Researcher: The target is a UPF0033 domain-containing protein from Alphaproteobacteria: MTQIPSFDYRGLKCPLPVLKARRALSQLTAGQEAEFLADDPASPLDMSHFCEAEGHHLASSDEVDGYFVYHIIKGDKA

The starting binder is a nanobody, numbered sequentially along its chain: QVQLVESGGGLVQAGGSLRLSCAASGSISFVLEEGWYRQAPGKQRELVATISFAGPTKYADSVKGRFTISRDNAKNTVYLQMNSLKPEDTAVYYCRHIIYDDEDPYDYWGQGTQVTVSS

Modeller: Every structure and every effect on binding here is a computed prediction, not a measurement.

Researcher: Is L32H, in the binder's CDR1, harmful or helpful?

Modeller: Neither, apparently: predicted binding is about level with the starting design, our reference. Leu32 rests against the target's Pro15, and histidine keeps that contact while also reaching Cys14. Elsewhere, the binder's Phe53 loses its contact with the target's Asp46, so gain and loss may cancel.

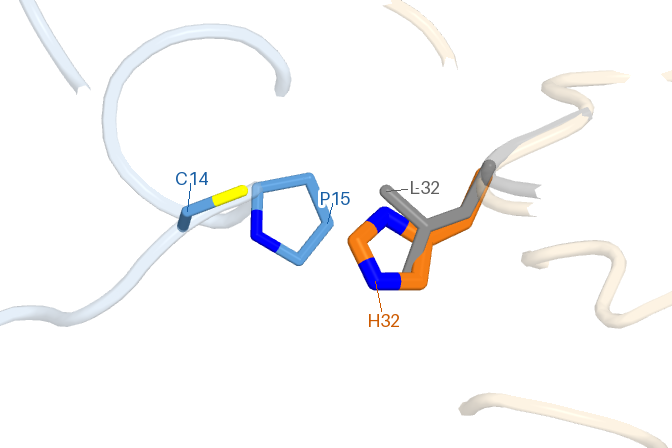
L32H beside target Cys14 and Pro15, with the old side chain gray, the new one orange and the target's residues blue. In every panel, a dashed line is a polar contact in that particular model; the discussion ignores those that don't recur across predictions.

Researcher: Is binding impaired by E103Y, in CDR3?

Modeller: No, it's predicted to be preserved, and the reference stands. Glu103 lies against the target's Leu16 and Lys20, forming a salt bridge with the lysine. Tyrosine gives up the bridge and lies against Leu19 and Lys20, while the binder's Phe30 loses touch with the target's Pro15. The ring's packing plausibly makes up for these losses.

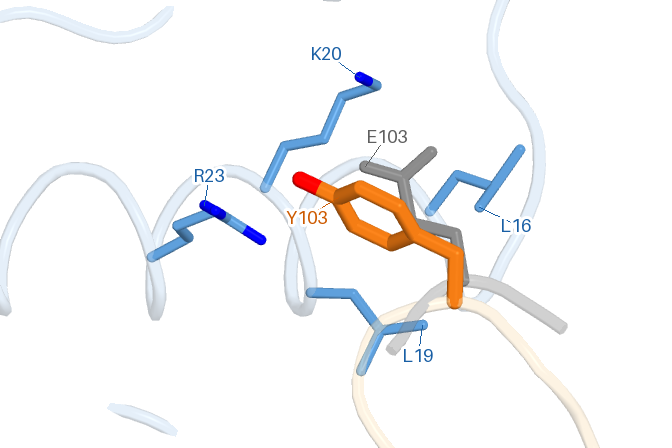
E103Y with target Leu16, Leu19, Lys20 and Arg23.

Researcher: Could L32D give the binder a tighter hold on the target?

Modeller: No, a far looser hold is expected. The variant can't be placed reliably on the target, so its contacts are unknown. Leucine covers the nonpolar ring of the target's Pro15, and burying a carboxylate there would probably be costly, since it must shed its water.

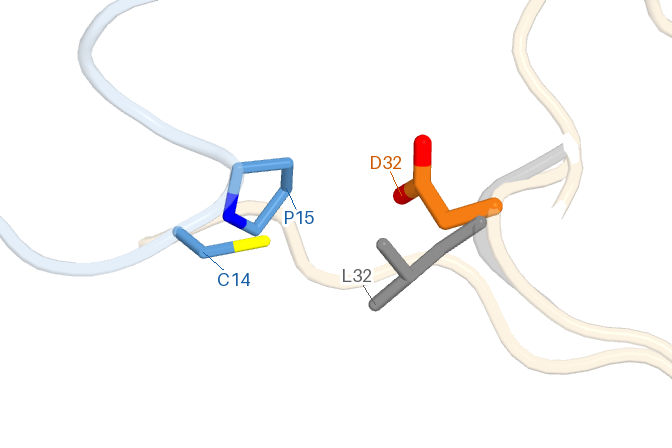
L32D laid onto the reference pose, near target Cys14 and Pro15.

Researcher: Which way does L32I shift affinity?

Modeller: Downward; predicted affinity drops. Isoleucine still touches the target's Pro15, but the binder's Phe30 no longer does. Branching close to the backbone may suit this loop less well, though E103Y loses the same contact without a net penalty, so the contacts don't fully explain it.

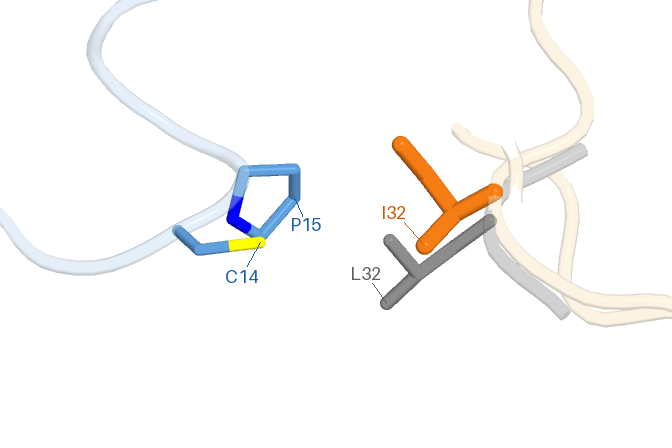
L32I next to target Cys14 and Pro15.

Researcher: Does E103K help or harm?

Modeller: It does great harm to predicted binding. No dependable complex emerges. Glutamate pairs with the target's Lys20, whereas lysine would bring a positive charge near both Lys20 and Arg23. Since tyrosine drops the salt bridge and is tolerated, repulsion is a likelier cause than the missing bridge alone.

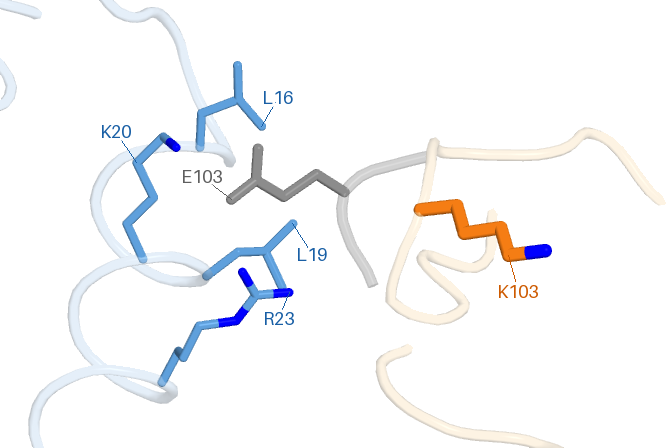
E103K superimposed on the reference pose, with target Leu16, Leu19, Lys20 and Arg23.

Researcher: Does F30L, in CDR1, impair binding?

Modeller: Yes, severely, according to the prediction. Phe30 spans the target's Pro15, Val18, Leu19 and Arg22, and with leucine the binder's placement becomes uncertain. Leucine is hydrophobic too, but it may be too small to cover the patch that the flat ring does.

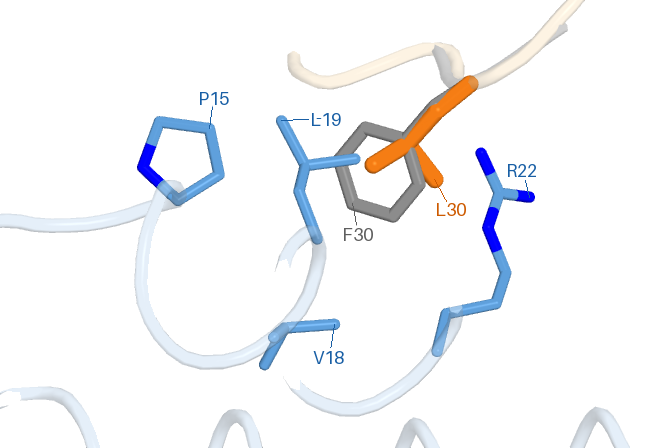
F30L laid onto the reference pose, facing target Pro15, Val18, Leu19 and Arg22.

Researcher: Could Y100F, in CDR3, tighten the hold?

Modeller: No, the modelled hold is much looser. Tyr100 sits against the target's Pro15 and Leu19, and the variant has no trustworthy pose. Only a hydroxyl is removed, which suggests that it matters, but it has no evident hydrogen bond to the target, so the contacts leave this unexplained.

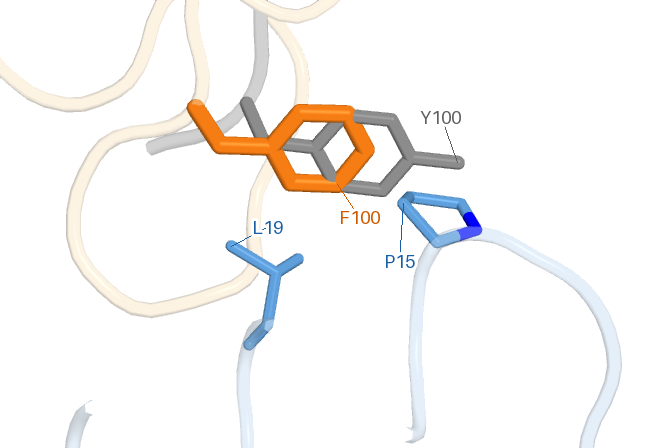
Y100F beside target Pro15 and Leu19.

Researcher: Predict the direction in which P56I, in CDR2, shifts affinity.

Modeller: Downward; affinity is expected to fall. Pro56 leans on the target's Leu45, and with isoleucine the binding geometry is unclear. Both side chains are nonpolar, so proline's compact shape or its restraint on the backbone may be what counts.

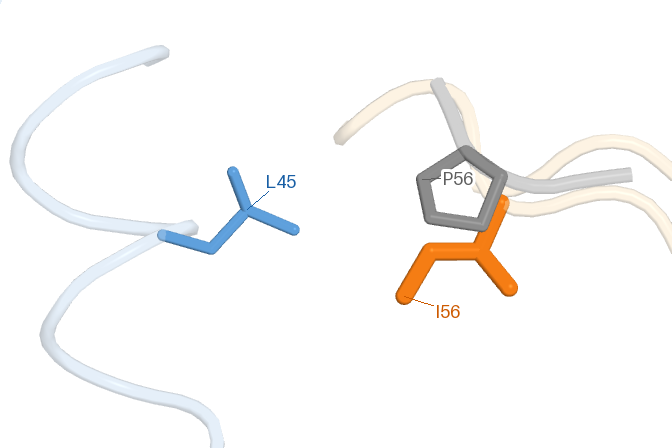
P56I next to target Leu45.

Researcher: Is F30Y harmful or helpful?

Modeller: Very harmful to computed binding. Phenylalanine's contacts with the target's Pro15, Val18, Leu19 and Arg22 give way to an unreliable pose. The added hydroxyl may crowd this largely nonpolar patch or be buried without a partner. Together with F30L, this suggests a close fit to phenylalanine.

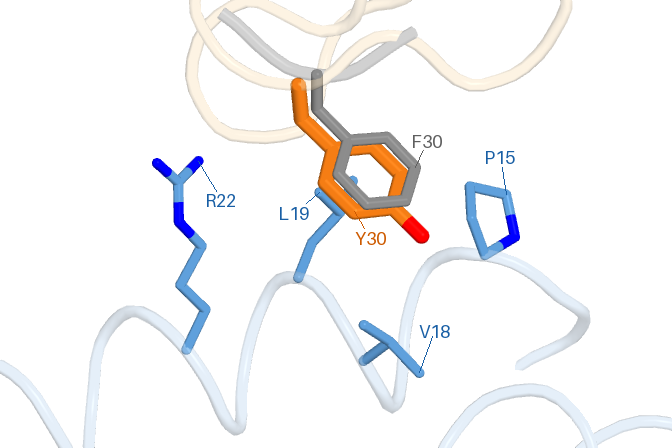
F30Y among target Pro15, Val18, Leu19 and Arg22.

Researcher: Is binding impaired by Y100I?

Modeller: Yes, it's predicted to be badly impaired. Isoleucine removes the ring that meets the target's Pro15 and Leu19, and no convincing arrangement replaces it. As phenylalanine also fares poorly, hydrophobicity alone seems insufficient here.

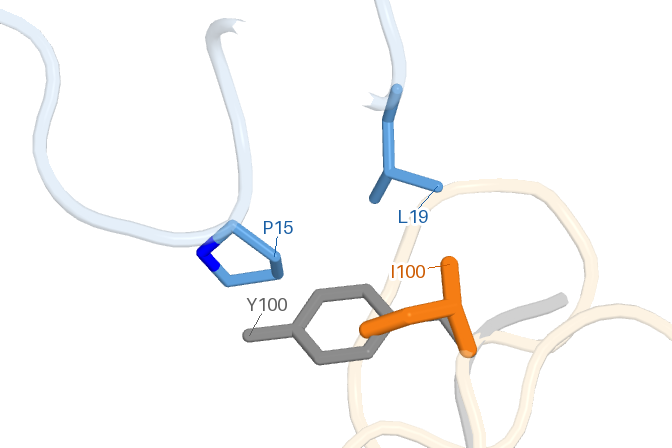
Y100I superimposed on the reference pose, by target Pro15 and Leu19.

Researcher: Could L32F give a firmer hold?

Modeller: No, the predicted hold stays similar, so the starting design remains the reference. Phenylalanine keeps leucine's contact with the target's Pro15 and adds Cys14, which the binder's Phe53 now touches too. As with histidine, there seems to be room for a ring, but the extra contacts bring no clear benefit.

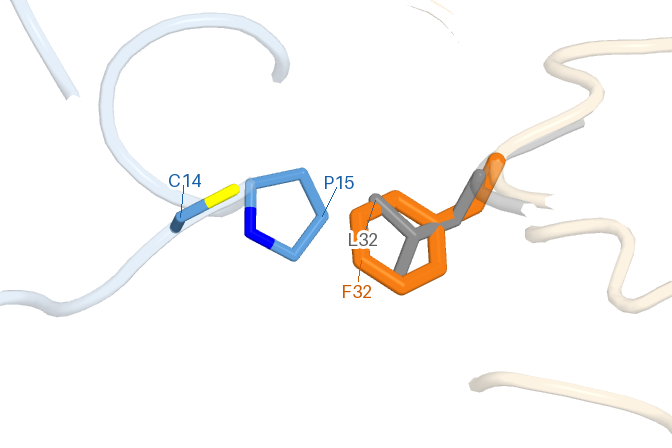
L32F with target Cys14 and Pro15.

Researcher: Which way does S29D/S52R, spanning CDR1 and CDR2, move affinity?

Modeller: Upward; predicted affinity rises, and this variant becomes the reference. Ser29 only grazes the target's Arg22, while Asp29 forms a salt bridge with it. Ser52 has no consistent partner, and Arg52 just brushes the target's Cys14. The binder's Ala54 also gains contact with the target's His49, and its Glu103 loses packing against Lys20. The new charge pair is a plausible contributor, but the mutations come together, so neither can take the credit.

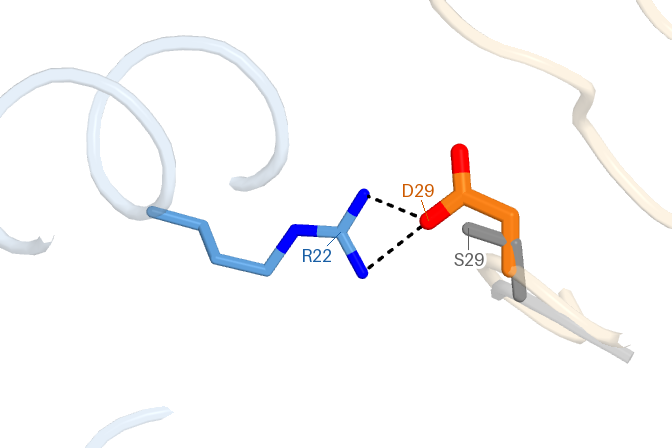
S29D beside target Arg22.

Researcher: On that new reference, is A54V helpful or harmful?

Modeller: Strongly harmful, by the prediction. Ala54, in CDR2, nestles against the target's Leu45 and His49, and with valine the binder finds no reliable position. The space may simply be too tight for two more methyl groups.

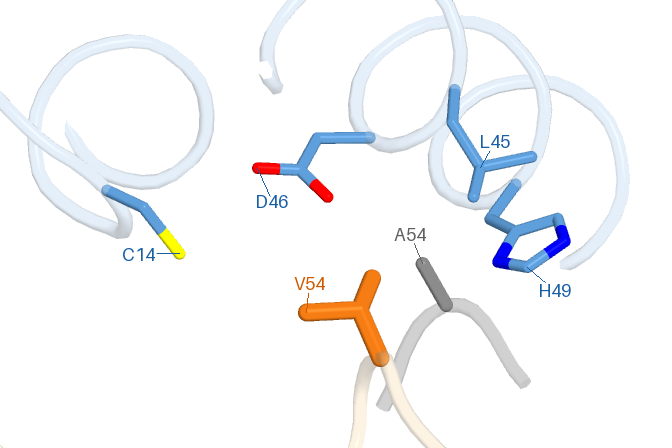
A54V with target Cys14, Leu45, Asp46 and His49.

Researcher: Is binding impaired by E103Y when it is added to S29D/S52R?

Modeller: Not at all; predicted binding is enhanced, and the mutation joins the reference. Here Glu103 touches the target's Leu16 and forms salt bridges with Lys20 and Arg23. Tyrosine instead lies across Leu16, Leu19 and Lys20, although the binder's Phe53 loses contact with the target's Val18. Unlike the earlier E103Y variant, this one reaches both leucines, which may be why the same mutation pays off in this background.

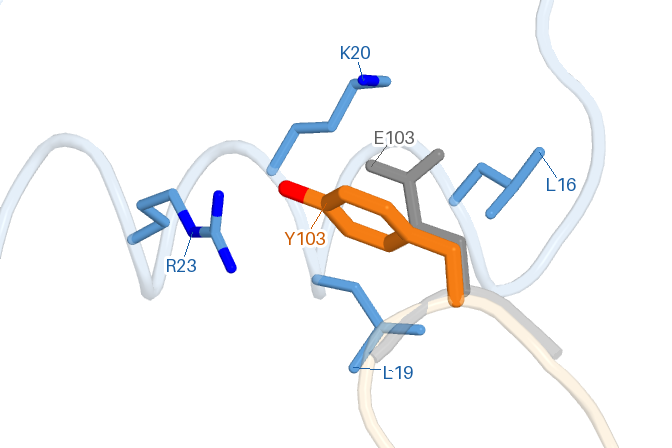
E103Y facing target Leu16, Leu19, Lys20 and Arg23.

Researcher: Could F53Y, in CDR2, give the binder a tighter hold?

Modeller: Yes, a tighter hold is predicted, making this the new reference. Phe53 contacts the target's Asp46 and His49, with a backbone hydrogen bond to the histidine. Tyrosine lacks that bond but keeps both neighbours and regains Val18. Meanwhile, the binder's Arg52 forms a salt bridge with Asp46, so part of the benefit may come from settling the adjacent residue.

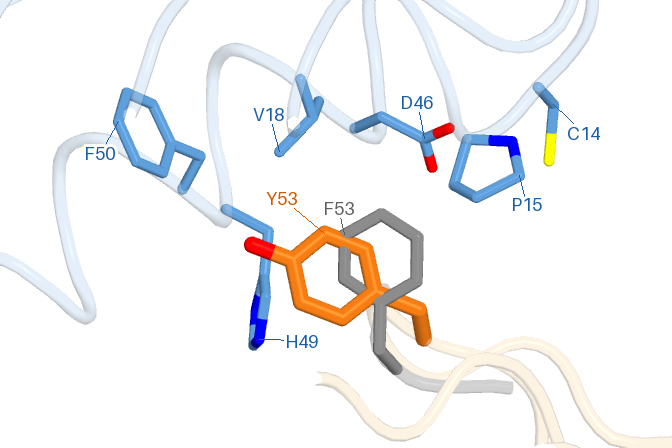
F53Y among target Cys14, Pro15, Val18, Asp46, His49 and Phe50.

Researcher: With those mutations in place, predict how F30Y shifts affinity.

Modeller: Downward; modelled affinity drops steeply. Phe30 now covers the target's Pro15, Val18 and Leu19, and tyrosine again leaves the pose in doubt. The gains elsewhere apparently don't make this nonpolar patch any more welcoming to a hydroxyl.

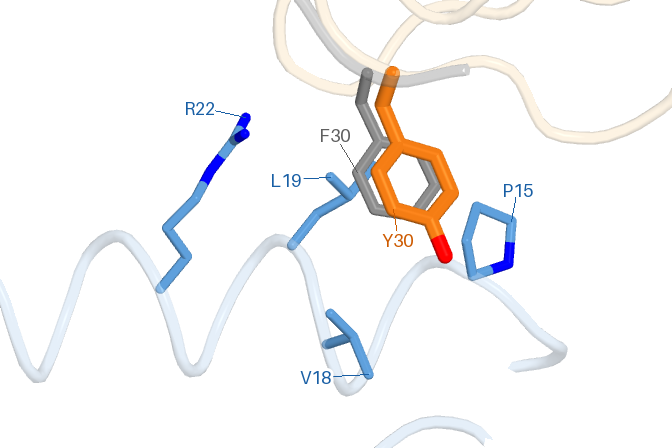
F30Y near target Pro15, Val18, Leu19 and Arg22.

Researcher: Is A54T harmful or helpful?

Modeller: Harmful, with a large predicted loss. Threonine keeps alanine's contacts with the target's Leu45 and His49, and the binder's Tyr53 even gains a hydrogen bond to Asp46 and a backbone one to His49. However, the binder's Phe30 and Tyr53 both lose the target's Val18, and its Arg52 loses the bridge to Asp46. As with valine, the larger, branched side chain probably fits poorly, here displacing its neighbours.

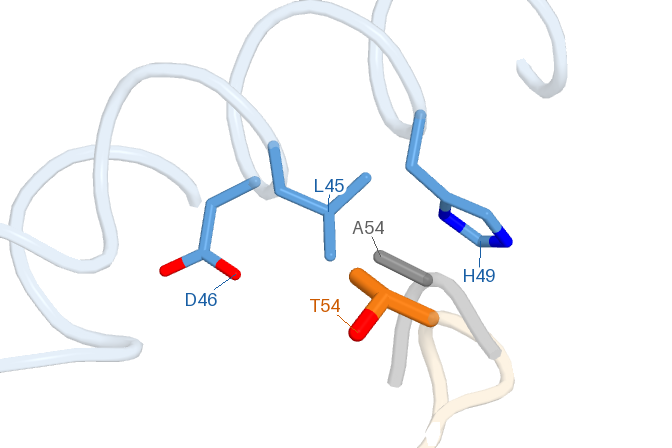
A54T beside target Leu45, Asp46 and His49.

Researcher: Which design is best overall?

Modeller: The one carrying S29D/S52R/F53Y/E103Y. It is predicted to bind far better than the start, with a confidently modelled interface. Its sequence is: QVQLVESGGGLVQAGGSLRLSCAASGSIDFVLEEGWYRQAPGKQRELVATIRYAGPTKYADSVKGRFTISRDNAKNTVYLQMNSLKPEDTAVYYCRHIIYDDYDPYDYWGQGTQVTVSS

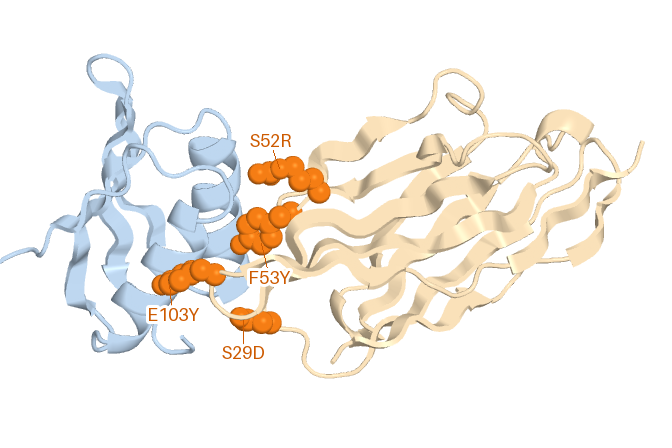
The whole final complex, with the target pale blue, the binder pale orange and the side chains that differ from the start as orange spheres.

Researcher: What does this target want from a binder?

Modeller: The predictions favor aromatic cover for the target's nonpolar stretch of Pro15, Leu16, Val18 and Leu19. The binder supplies it with Phe30 and Tyr100, neither of which tolerates the replacements tried, and with Tyr103, which helps once S29D/S52R is present. Binder position 32, over Pro15, accepts leucine, histidine or phenylalanine.

Against the target's Leu45, Asp46 and His49, they favor tyrosine at binder position 53, a small alanine at 54 and proline at 56. Complementary charges complete the interface: the binder's Asp29, Asp102 and Arg52 pair with the target's Arg22, Arg23 and Asp46 respectively, though none of these is tested alone.

In the binder, the predictions argue against aspartate or isoleucine at 32, lysine at 103, larger branched residues at 54 and isoleucine at 56. Even a single hydroxyl depends on its setting: it is favored at 53 and 100, and strongly disfavored at 30.